Biochemist: The target is the Activator of Hsp90 ATPase homologue 1/2-like C-terminal domain-containing protein from Streptomycetaceae.

Target sequence: MDTVTLERRIAARPETVFGFLDDREKWLSWMGADGSFSFEPGGSYRTRVTGQSVASGRFITVDPHRRVVFSWGWESGPLLVPPGSSTIEITLAPTPEGTLLRLIHSGLPSTEACEAHAESWQHYVDRLATRAEGGDPGPDPWLRDGPENGRDPSAG

Starting nanobody, numbered sequentially along the chain: DVQLVESGGGLVQAGGSLRLSCAASGFTFGDYVTYWGRQAPGKGREWVSGISASGETTAYASSVKGRFTISRDNAKNTLYLQMNNLKPEDTALYYCARGNGGRFGLAYWGQGTQVTVSS

A model of the two together, with the target as the first chain:
Amino acid sequence: MDTVTLERRIAARPETVFGFLDDREKWLSWMGADGSFSFEPGGSYRTRVTGQSVASGRFITVDPHRRVVFSWGWESGPLLVPPGSSTIEITLAPTPEGTLLRLIHSGLPSTEACEAHAESWQHYVDRLATRAEGGDPGPDPWLRDGPENGRDPSAG
Amino acid sequence: DVQLVESGGGLVQAGGSLRLSCAASGFTFGDYVTYWGRQAPGKGREWVSGISASGETTAYASSVKGRFTISRDNAKNTLYLQMNNLKPEDTALYYCARGNGGRFGLAYWGQGTQVTVSS
């Protein structure tokens, strides 16, 4: 209960990476189907991350090119992480090759929530990195219609 | 069928190292986030470390960061966990798992390999 920490080296400068964290169109290019975002301390956001799954919260810190902190939760779903109940911190440190991105998701209530969010952030951070490096990660296979974000893979 | 088979566990003294492997079959390994979890006797499971489909984004629980290194070889359909500076509290059954493609619920997981760290 616990905290998920992940790191990704990105071959782009922190200024370029941050542009995908402070603009609606650029944010949605790596995560989510739709959303509204007020990218300022105290500003709210609400985004449809997968077909029916909506996350929302508020920005706490927006430090250009360096750091963004926002609360996070799901408006419904089985993991019981409601809006405001968890916190995401993304930091961008310059490196000779570009940027070291660190993401810390804290306040998660269970191992199951940690597993799900670790998987999700690894997926989305890979997409963010591709966008920031000037590439196109293609359509997000996690975007689906229906009452949940997809079906389980078939049991063998 | 989806199968995940762990190996490389054993008995080791505190301060020692082990490298775990997980052989994957029955799915396109390179399309999935994969991870290691562990479960000590009488305790709930704990998420340990994960790695993105590309292998380029890694994540660690705070209790193992700096000591454990996750990696994958998509050409060999294999997930690895290098465990250094092992402590008695790392004693557990270690299992690998495939992420669920963004869906809620449990992923597919293996039967596990035992790691026992003596003081």
């Amino acid at each position: 209960m616990d905290t998920v920490t992940l790191e990704r080296r990105i071959a782009a400068r922190p200024e370029t990476v941050f542009g995908f964290l402070d603009d609606r169109e650029k944010w949605l290019s790596w995560m989510g189907a739709d959303g509204s975002f007020s990218f300022e301390p105290g500003g709210s956001y609400r985004t449809r991350v997968t077909g029916q799954s909506v996350a929302s919260g508020r920005f706490i810190t927006v430090d250009p090119h360096r750091r963004v902190v926002f609360s996070w939760g799901w408006e419904s779903g089985p993991l019981l992480v409601p809006p405001g109940s968890s916190t995401i911190e993304i930091t961008l440190a310059p490196t000779p090759e570009g940027t070291l991105l660190r993401l810390i998701h804290s306040g998660l209530p269970s191992t199951e929530a940690c597993e799900a969010h670790a998987e999700s952030w690894q997926h989305y951070v890979d997409r963010l990195a591709t966008r920031a490096e000037g590439g196109d990660p293609g359509p997000d296979p996690w975007l689906r219609d229906g009452p949940e974000n997809g079906r389980d893979p078939s049991a063998g | 069928d989806v199968q995940l088979v762990e190996s490389g566990g054993g008995l080791v003294q505190a301060g020692g190292s082990l490298r775990l492997s997980c052989a994957a079959s029955g799915f396109t390994f390179g399309d999935y986030v994969t991870y290691w979890g562990r479960q000590a006797p009488g305790k709930g499971r704990e998420w340990v470390s994960g790695i993105s489909a590309s292998g380029e984004t890694t994540a660690y629980a705070s209790s193992v960061k700096g000591r454990f290194t996750i990696s994958r070889d998509n050409a060999k359909n294999t997930l690895y966990l290098q465990m250094n500076n092992l402590k008695p509290e790392d004693t557990a059954l270690y299992y690998c798992a495939r992420g669920n493609g963004g869906r809620f619920g449990l992923a597919y997981w293996g039967q596990g390999t035992q790691v026992t760290v003596s003081s």

Structural biologist: Every structure and binding outcome here is a computational prediction, not a measurement.

Biochemist: What does F104L do in the nanobody's CDR3?

Structural biologist: It scores far below the starting sequence. Leucine still rests against target Pro78 and Leu79, but binder Arg103 loses its hydrogen bond to the target's Arg151 backbone. Phenylalanine may support this version of the loop better.

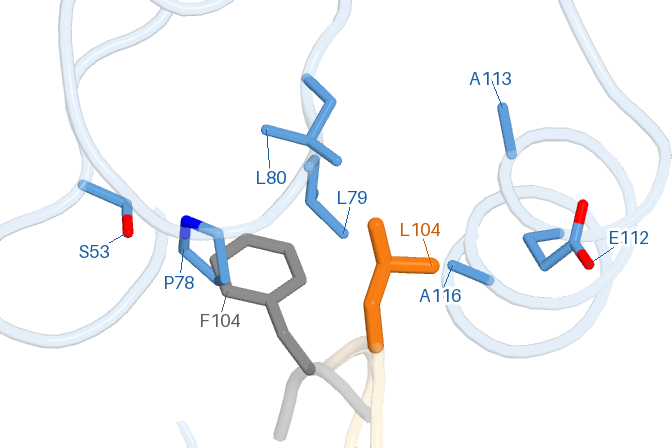
F104L, with the old side chain gray, the new one orange, and target residues, including Pro78 and Leu79, blue. Throughout, dashed lines are the polar contacts of just the one model drawn; a bond that most other predictions lack is treated as absent in the text.

Biochemist: And E56L, in CDR2?

Structural biologist: Predicted affinity increases greatly, making this the parent sequence. Glutamate lies against target Arg8 and forms a salt bridge; leucine keeps only the packing, perhaps suiting arginine's hydrocarbon stem better. Binder Arg103 loses its hydrogen bond here too, so that loss alone is unlikely to explain the F104L result.

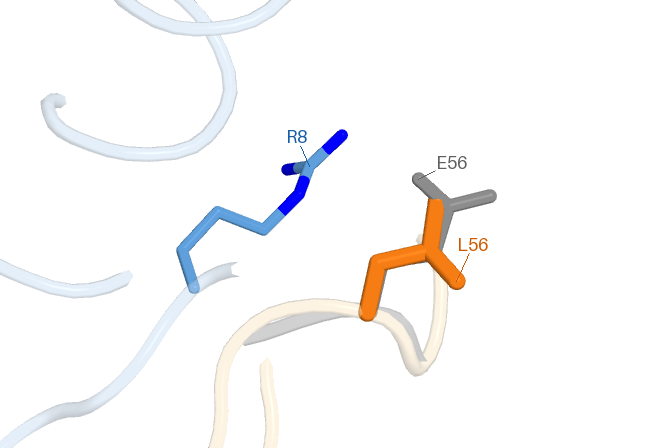
E56L beside target Arg8.

Biochemist: With Leu56 in place, what about V33L in CDR1?

Structural biologist: It comes out far behind in the prediction. Both side chains touch target Glu119 and Gln122, although binder Ser52 stops packing against Gln122. Leucine's shape may disturb its neighbors, but the contacts say little about why the drop is so large.

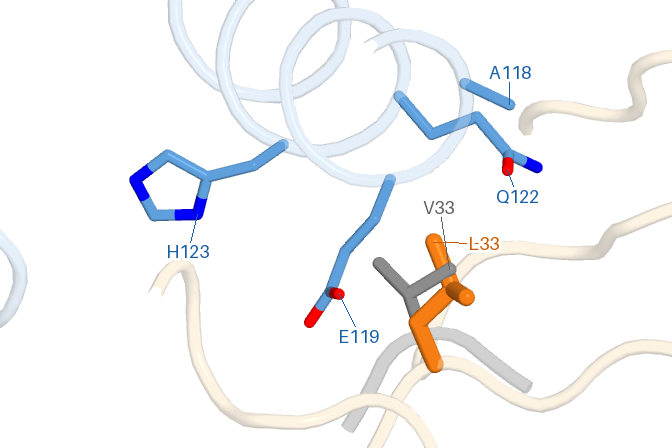
V33L near target Glu119 and Gln122.

Biochemist: How does L56G fare?

Structural biologist: Predicted affinity decreases sharply. Glycine has no side chain to lay against target Arg8. Farther away, binder Tyr35 loses its packing against target Glu115, and binder Arg45 its backbone hydrogen bond to target Thr111.

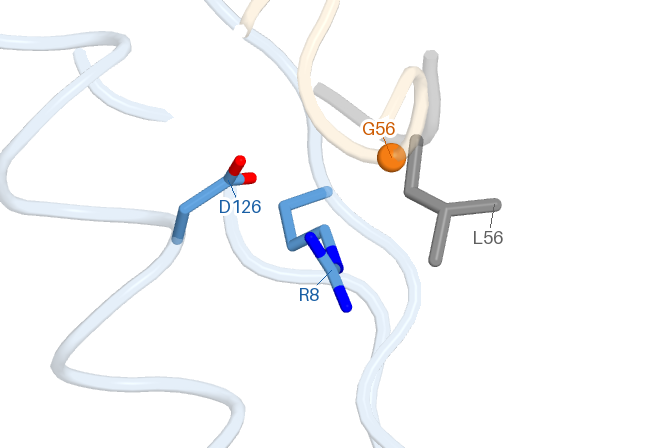
L56G with target Arg8 and Asp126.

Biochemist: Suppose L56E comes with G99A and F104N in CDR3?

Structural biologist: That design scores far below the parent sequence, and its placement on the target is uncertain. It replaces the binder's hydrophobic partners for target Arg8 and Leu79 with polar residues, and enlarges a glycine that grazes target Glu119. No single substitution can take the blame.

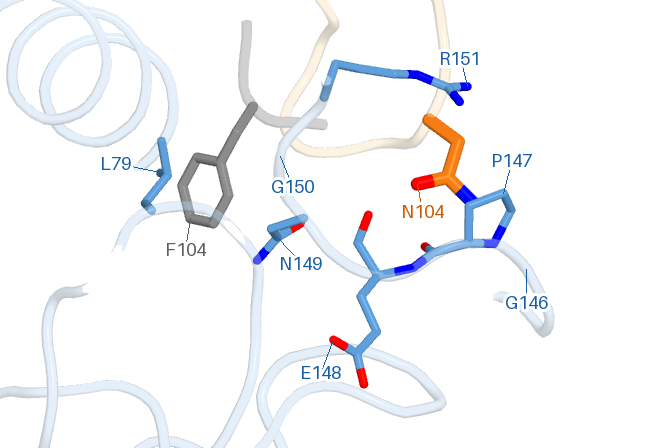
F104N, overlaid on the earlier design's pose, near target Leu79 and Arg151.

Biochemist: What happens with S54W, in CDR2?

Structural biologist: Predicted affinity decreases steeply. Serine hydrogen-bonds to target Asp126, whereas tryptophan finds no lasting contact. The bulky ring probably fits poorly beside this acidic spot on the helix.

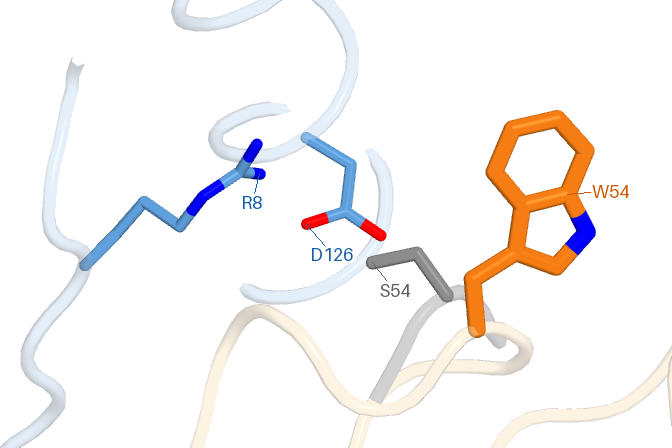
S54W with target Arg8 and Asp126.

Biochemist: And V33K?

Structural biologist: It scores far below the parent sequence. Valine sits against target Glu119 and Gln122, but with lysine no reliable binding arrangement emerges. A nearby opposite charge is apparently not enough, though the cause remains unclear.

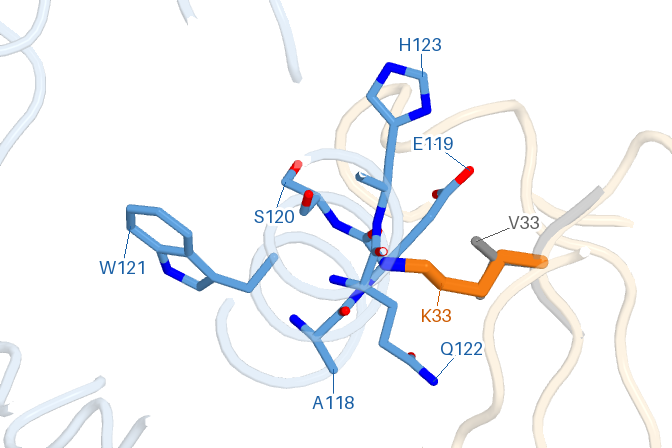
V33K, overlaid on the earlier design's pose, near target Glu119 and Gln122.

Biochemist: What about R103Y, in CDR3?

Structural biologist: This comes out ahead in the prediction and becomes the parent sequence. The binder's arginine sits close to the like charge of target Arg151. Tyrosine instead hydrogen-bonds to target Arg144 and lies against both it and Pro147. The new contacts and relief from repulsion may each help.

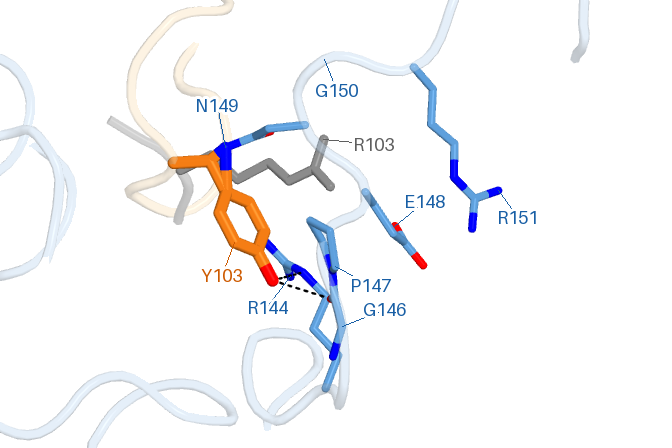
R103Y among target Arg144, Pro147 and Arg151.

Biochemist: How does L56G do alongside the binder's new Tyr103?

Structural biologist: Again it scores far below the parent sequence. Leucine's packing gives way to glancing contacts with target Glu7, Arg8 and Asp126. The repeat suggests that covering Arg8 matters in itself.

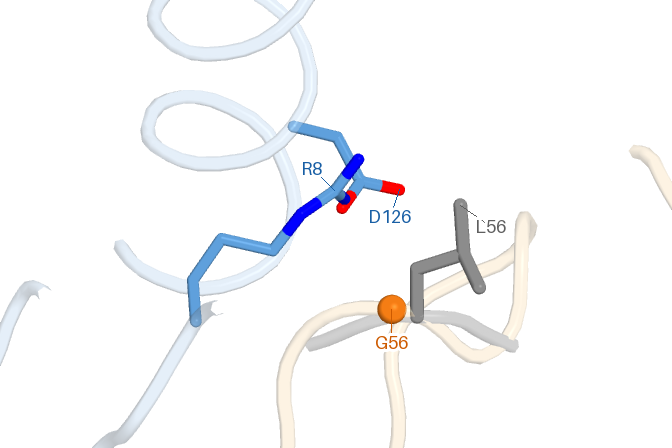
L56G near target Arg8 and Asp126.

Biochemist: And F104L in this background?

Structural biologist: Predicted affinity is about unchanged, so phenylalanine stays. Leucine leaves target Pro78 and Leu79 and only brushes Asn149, Gly150 and Arg151, while binder Tyr103 loses its hold on target Arg144. These contacts don't explain the tie, but the substitution's cost evidently depends on the surrounding sequence.

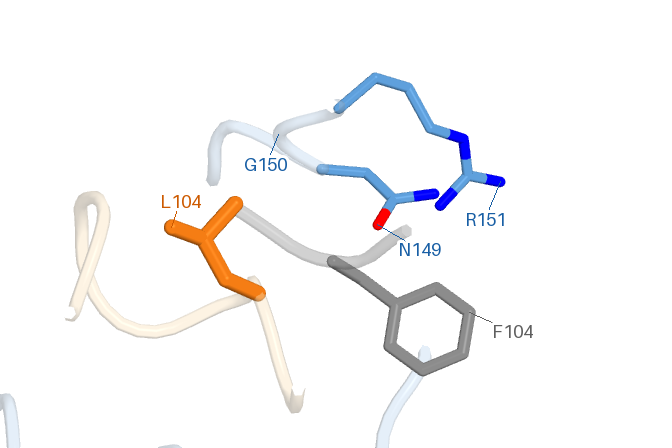
F104L, with the old binder overlaid on the new pose, near target Asn149, Gly150 and Arg151.

Biochemist: What comes of combining L56M, G101S and Y103G?

Structural biologist: The design comes out far behind in the prediction, and the nanobody shifts. Methionine still lies against target Arg8. In CDR3, serine touches target Trp142 in place of Gly101's backbone hydrogen bond to target Glu119, and glycine at 103 gives up tyrosine's contacts with target Arg144 and Pro147. The CDR3 losses are plausible causes, but none is isolated.

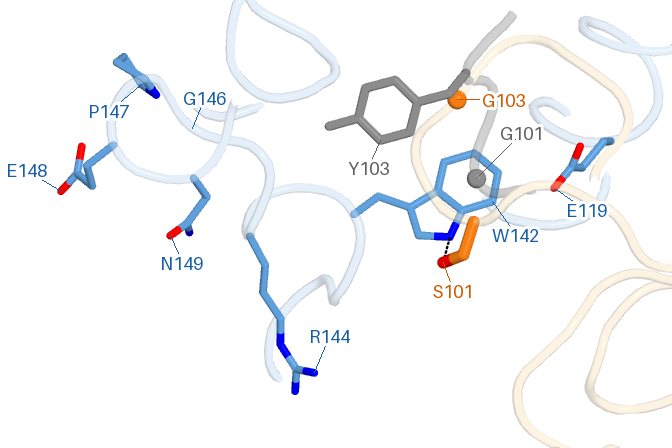
Y103G and G101S with target Glu119, Trp142, Arg144 and Pro147.

Biochemist: And V33Y, Y103R and F104L together?

Structural biologist: Predicted affinity increases, and all three pass into the parent sequence. Binder Tyr33 rests on target Glu119 and Gln122, as valine does. Binder Arg103 trades tyrosine's contacts for a hydrogen bond to the target's Arg151 backbone, and Leu104 takes phenylalanine's place against target Pro78 and Leu79.

In the framework, Trp47 and Lys65 gain packing against target Val4 and Thr5, respectively. Meanwhile, binder Tyr35 leaves target Glu115, and binder Gly50 and Ser54 lose backbone hydrogen bonds to target Gln122 and Asp126. The credit belongs to the combination.

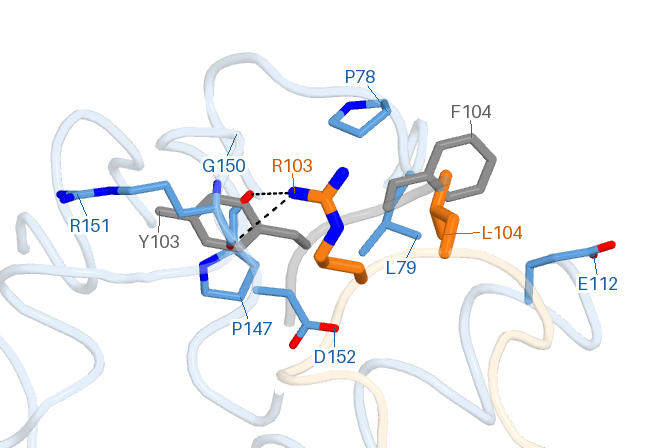
Y103R and F104L with target Pro78, Leu79, Pro147 and Arg151.

Biochemist: From there, what does Y33S do?

Structural biologist: It scores about level with the parent sequence, which keeps tyrosine. Serine hardly reaches target Glu119 and Gln122, and binder Thr57 loses its hydrogen bond to target Arg8. Other contacts may compensate: binder Tyr35 returns to target Glu115, while the binder's Ile51 backbone and Ser54 hydrogen-bond to target Gln122 and Asp126, respectively.

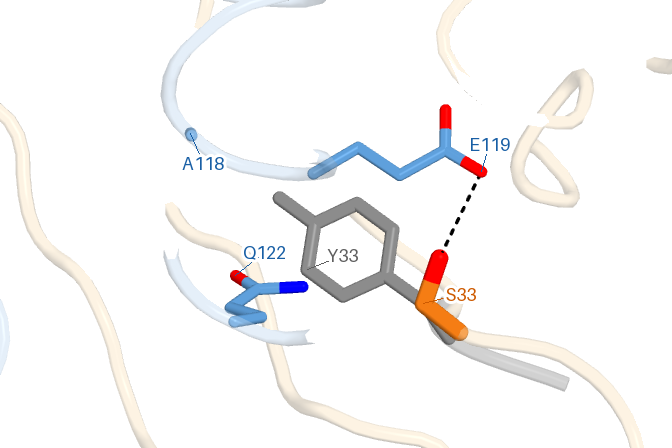
Y33S beside target Ala118, Glu119 and Gln122.

Biochemist: How about S54R with G102I and Y108G in CDR3?

Structural biologist: Predicted affinity decreases greatly, and the binding position moves. Position 54 goes from skimming target Asp126 to skimming Thr130, and binder position 108 has no stable contact either way. Isoleucine meets target Trp142 but lacks Gly102's backbone hydrogen bond to target Glu119. A branched residue may distort the loop, though the three effects cannot be separated.

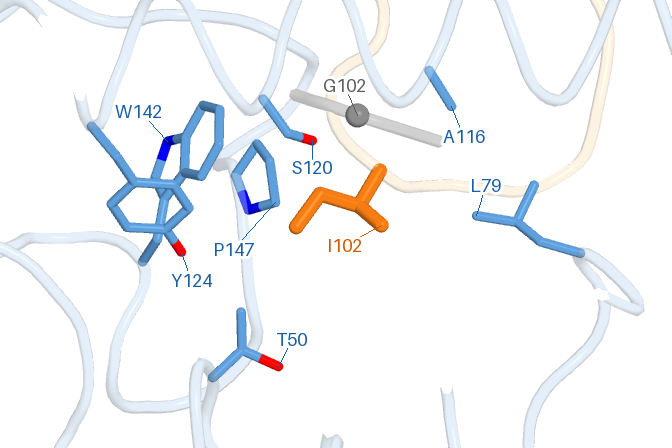
G102I among target Thr50, Ser120 and Trp142.

Biochemist: What does R103P do?

Structural biologist: It comes out behind in the prediction. Proline settles against target Thr50 and Trp142, giving up the bond to target Arg151, and binder Gly102 loses its bond to target Glu119. Proline's ring probably constrains the neighboring backbone.

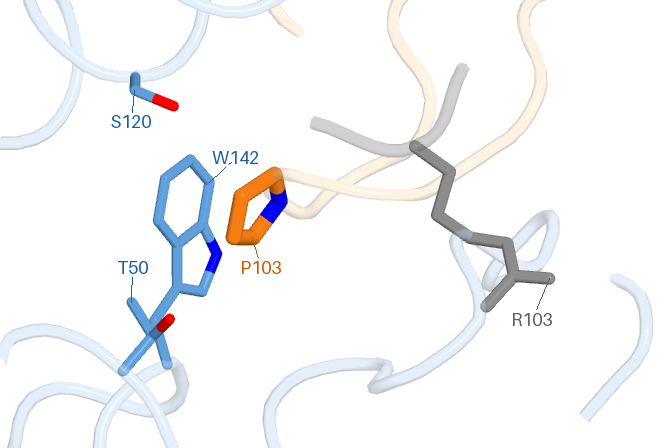
R103P, with the old binder overlaid on the new pose, near target Thr50, Ser120 and Trp142.

Biochemist: And L106T, also in CDR3?

Structural biologist: Predicted affinity holds about steady, and the parent sequence stays. Leucine only grazes target Glu115 and threonine makes no persistent contact, so there seems little to lose.

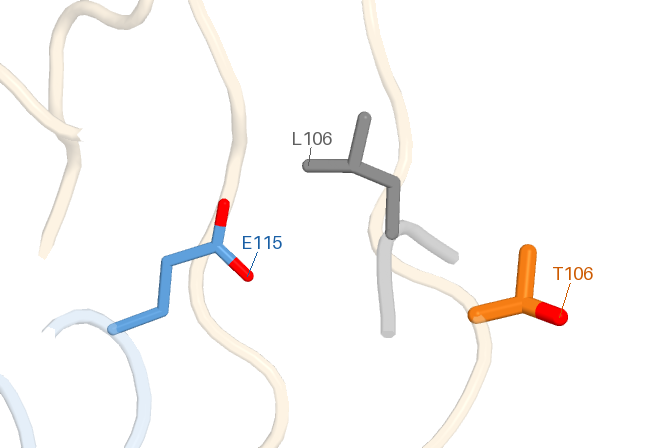
L106T near target Glu115.

Biochemist: Which design is best overall?

Structural biologist: The one carrying V33Y, E56L and F104L, with Arg103 restored. It scores far above the start, and its interface is predicted with confidence.

Its sequence is: DVQLVESGGGLVQAGGSLRLSCAASGFTFGDYYTYWGRQAPGKGREWVSGISASGLTTAYASSVKGRFTISRDNAKNTLYLQMNNLKPEDTALYYCARGNGGRLGLAYWGQGTQVTVSS

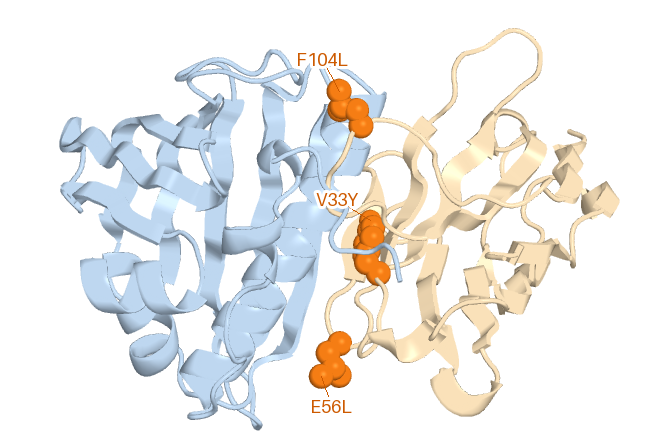
The whole complex, with the target pale blue, the binder pale orange, and the V33Y, E56L and F104L side chains as orange spheres.

Biochemist: So what does this target want from a binder?

Structural biologist: The predictions favor backbone pairing of binder Thr58 and Tyr60 with the target strand at Glu7 and Thr5, with binder Thr57 hydrogen-bonding to target Arg8 and Asp126. Framework Arg45 supplies a positive charge for target Glu112 and Glu115, and Trp47 a ring against target Val4, Glu115 and Ala118. These positions are never varied, so their importance is inferred from contacts.

Among the varied binder positions, the clearest preference is hydrophobic leucine at 56, against target Arg8. CDR3 does best with glycines at 101 and 102 offering their backbones to target Glu119, a hydrogen-bonding arginine or tyrosine at 103, and phenylalanine or leucine at 104 for target Pro78 and Leu79. The choices at 103 and 104 depend on the surrounding sequence.

Binder position 33 accepts tyrosine or serine in the best design, while leucine and lysine fare poorly against valine earlier, so size alone is no guide. The predictions also favor avoiding glycine at 56, tryptophan at 54 and proline at 103.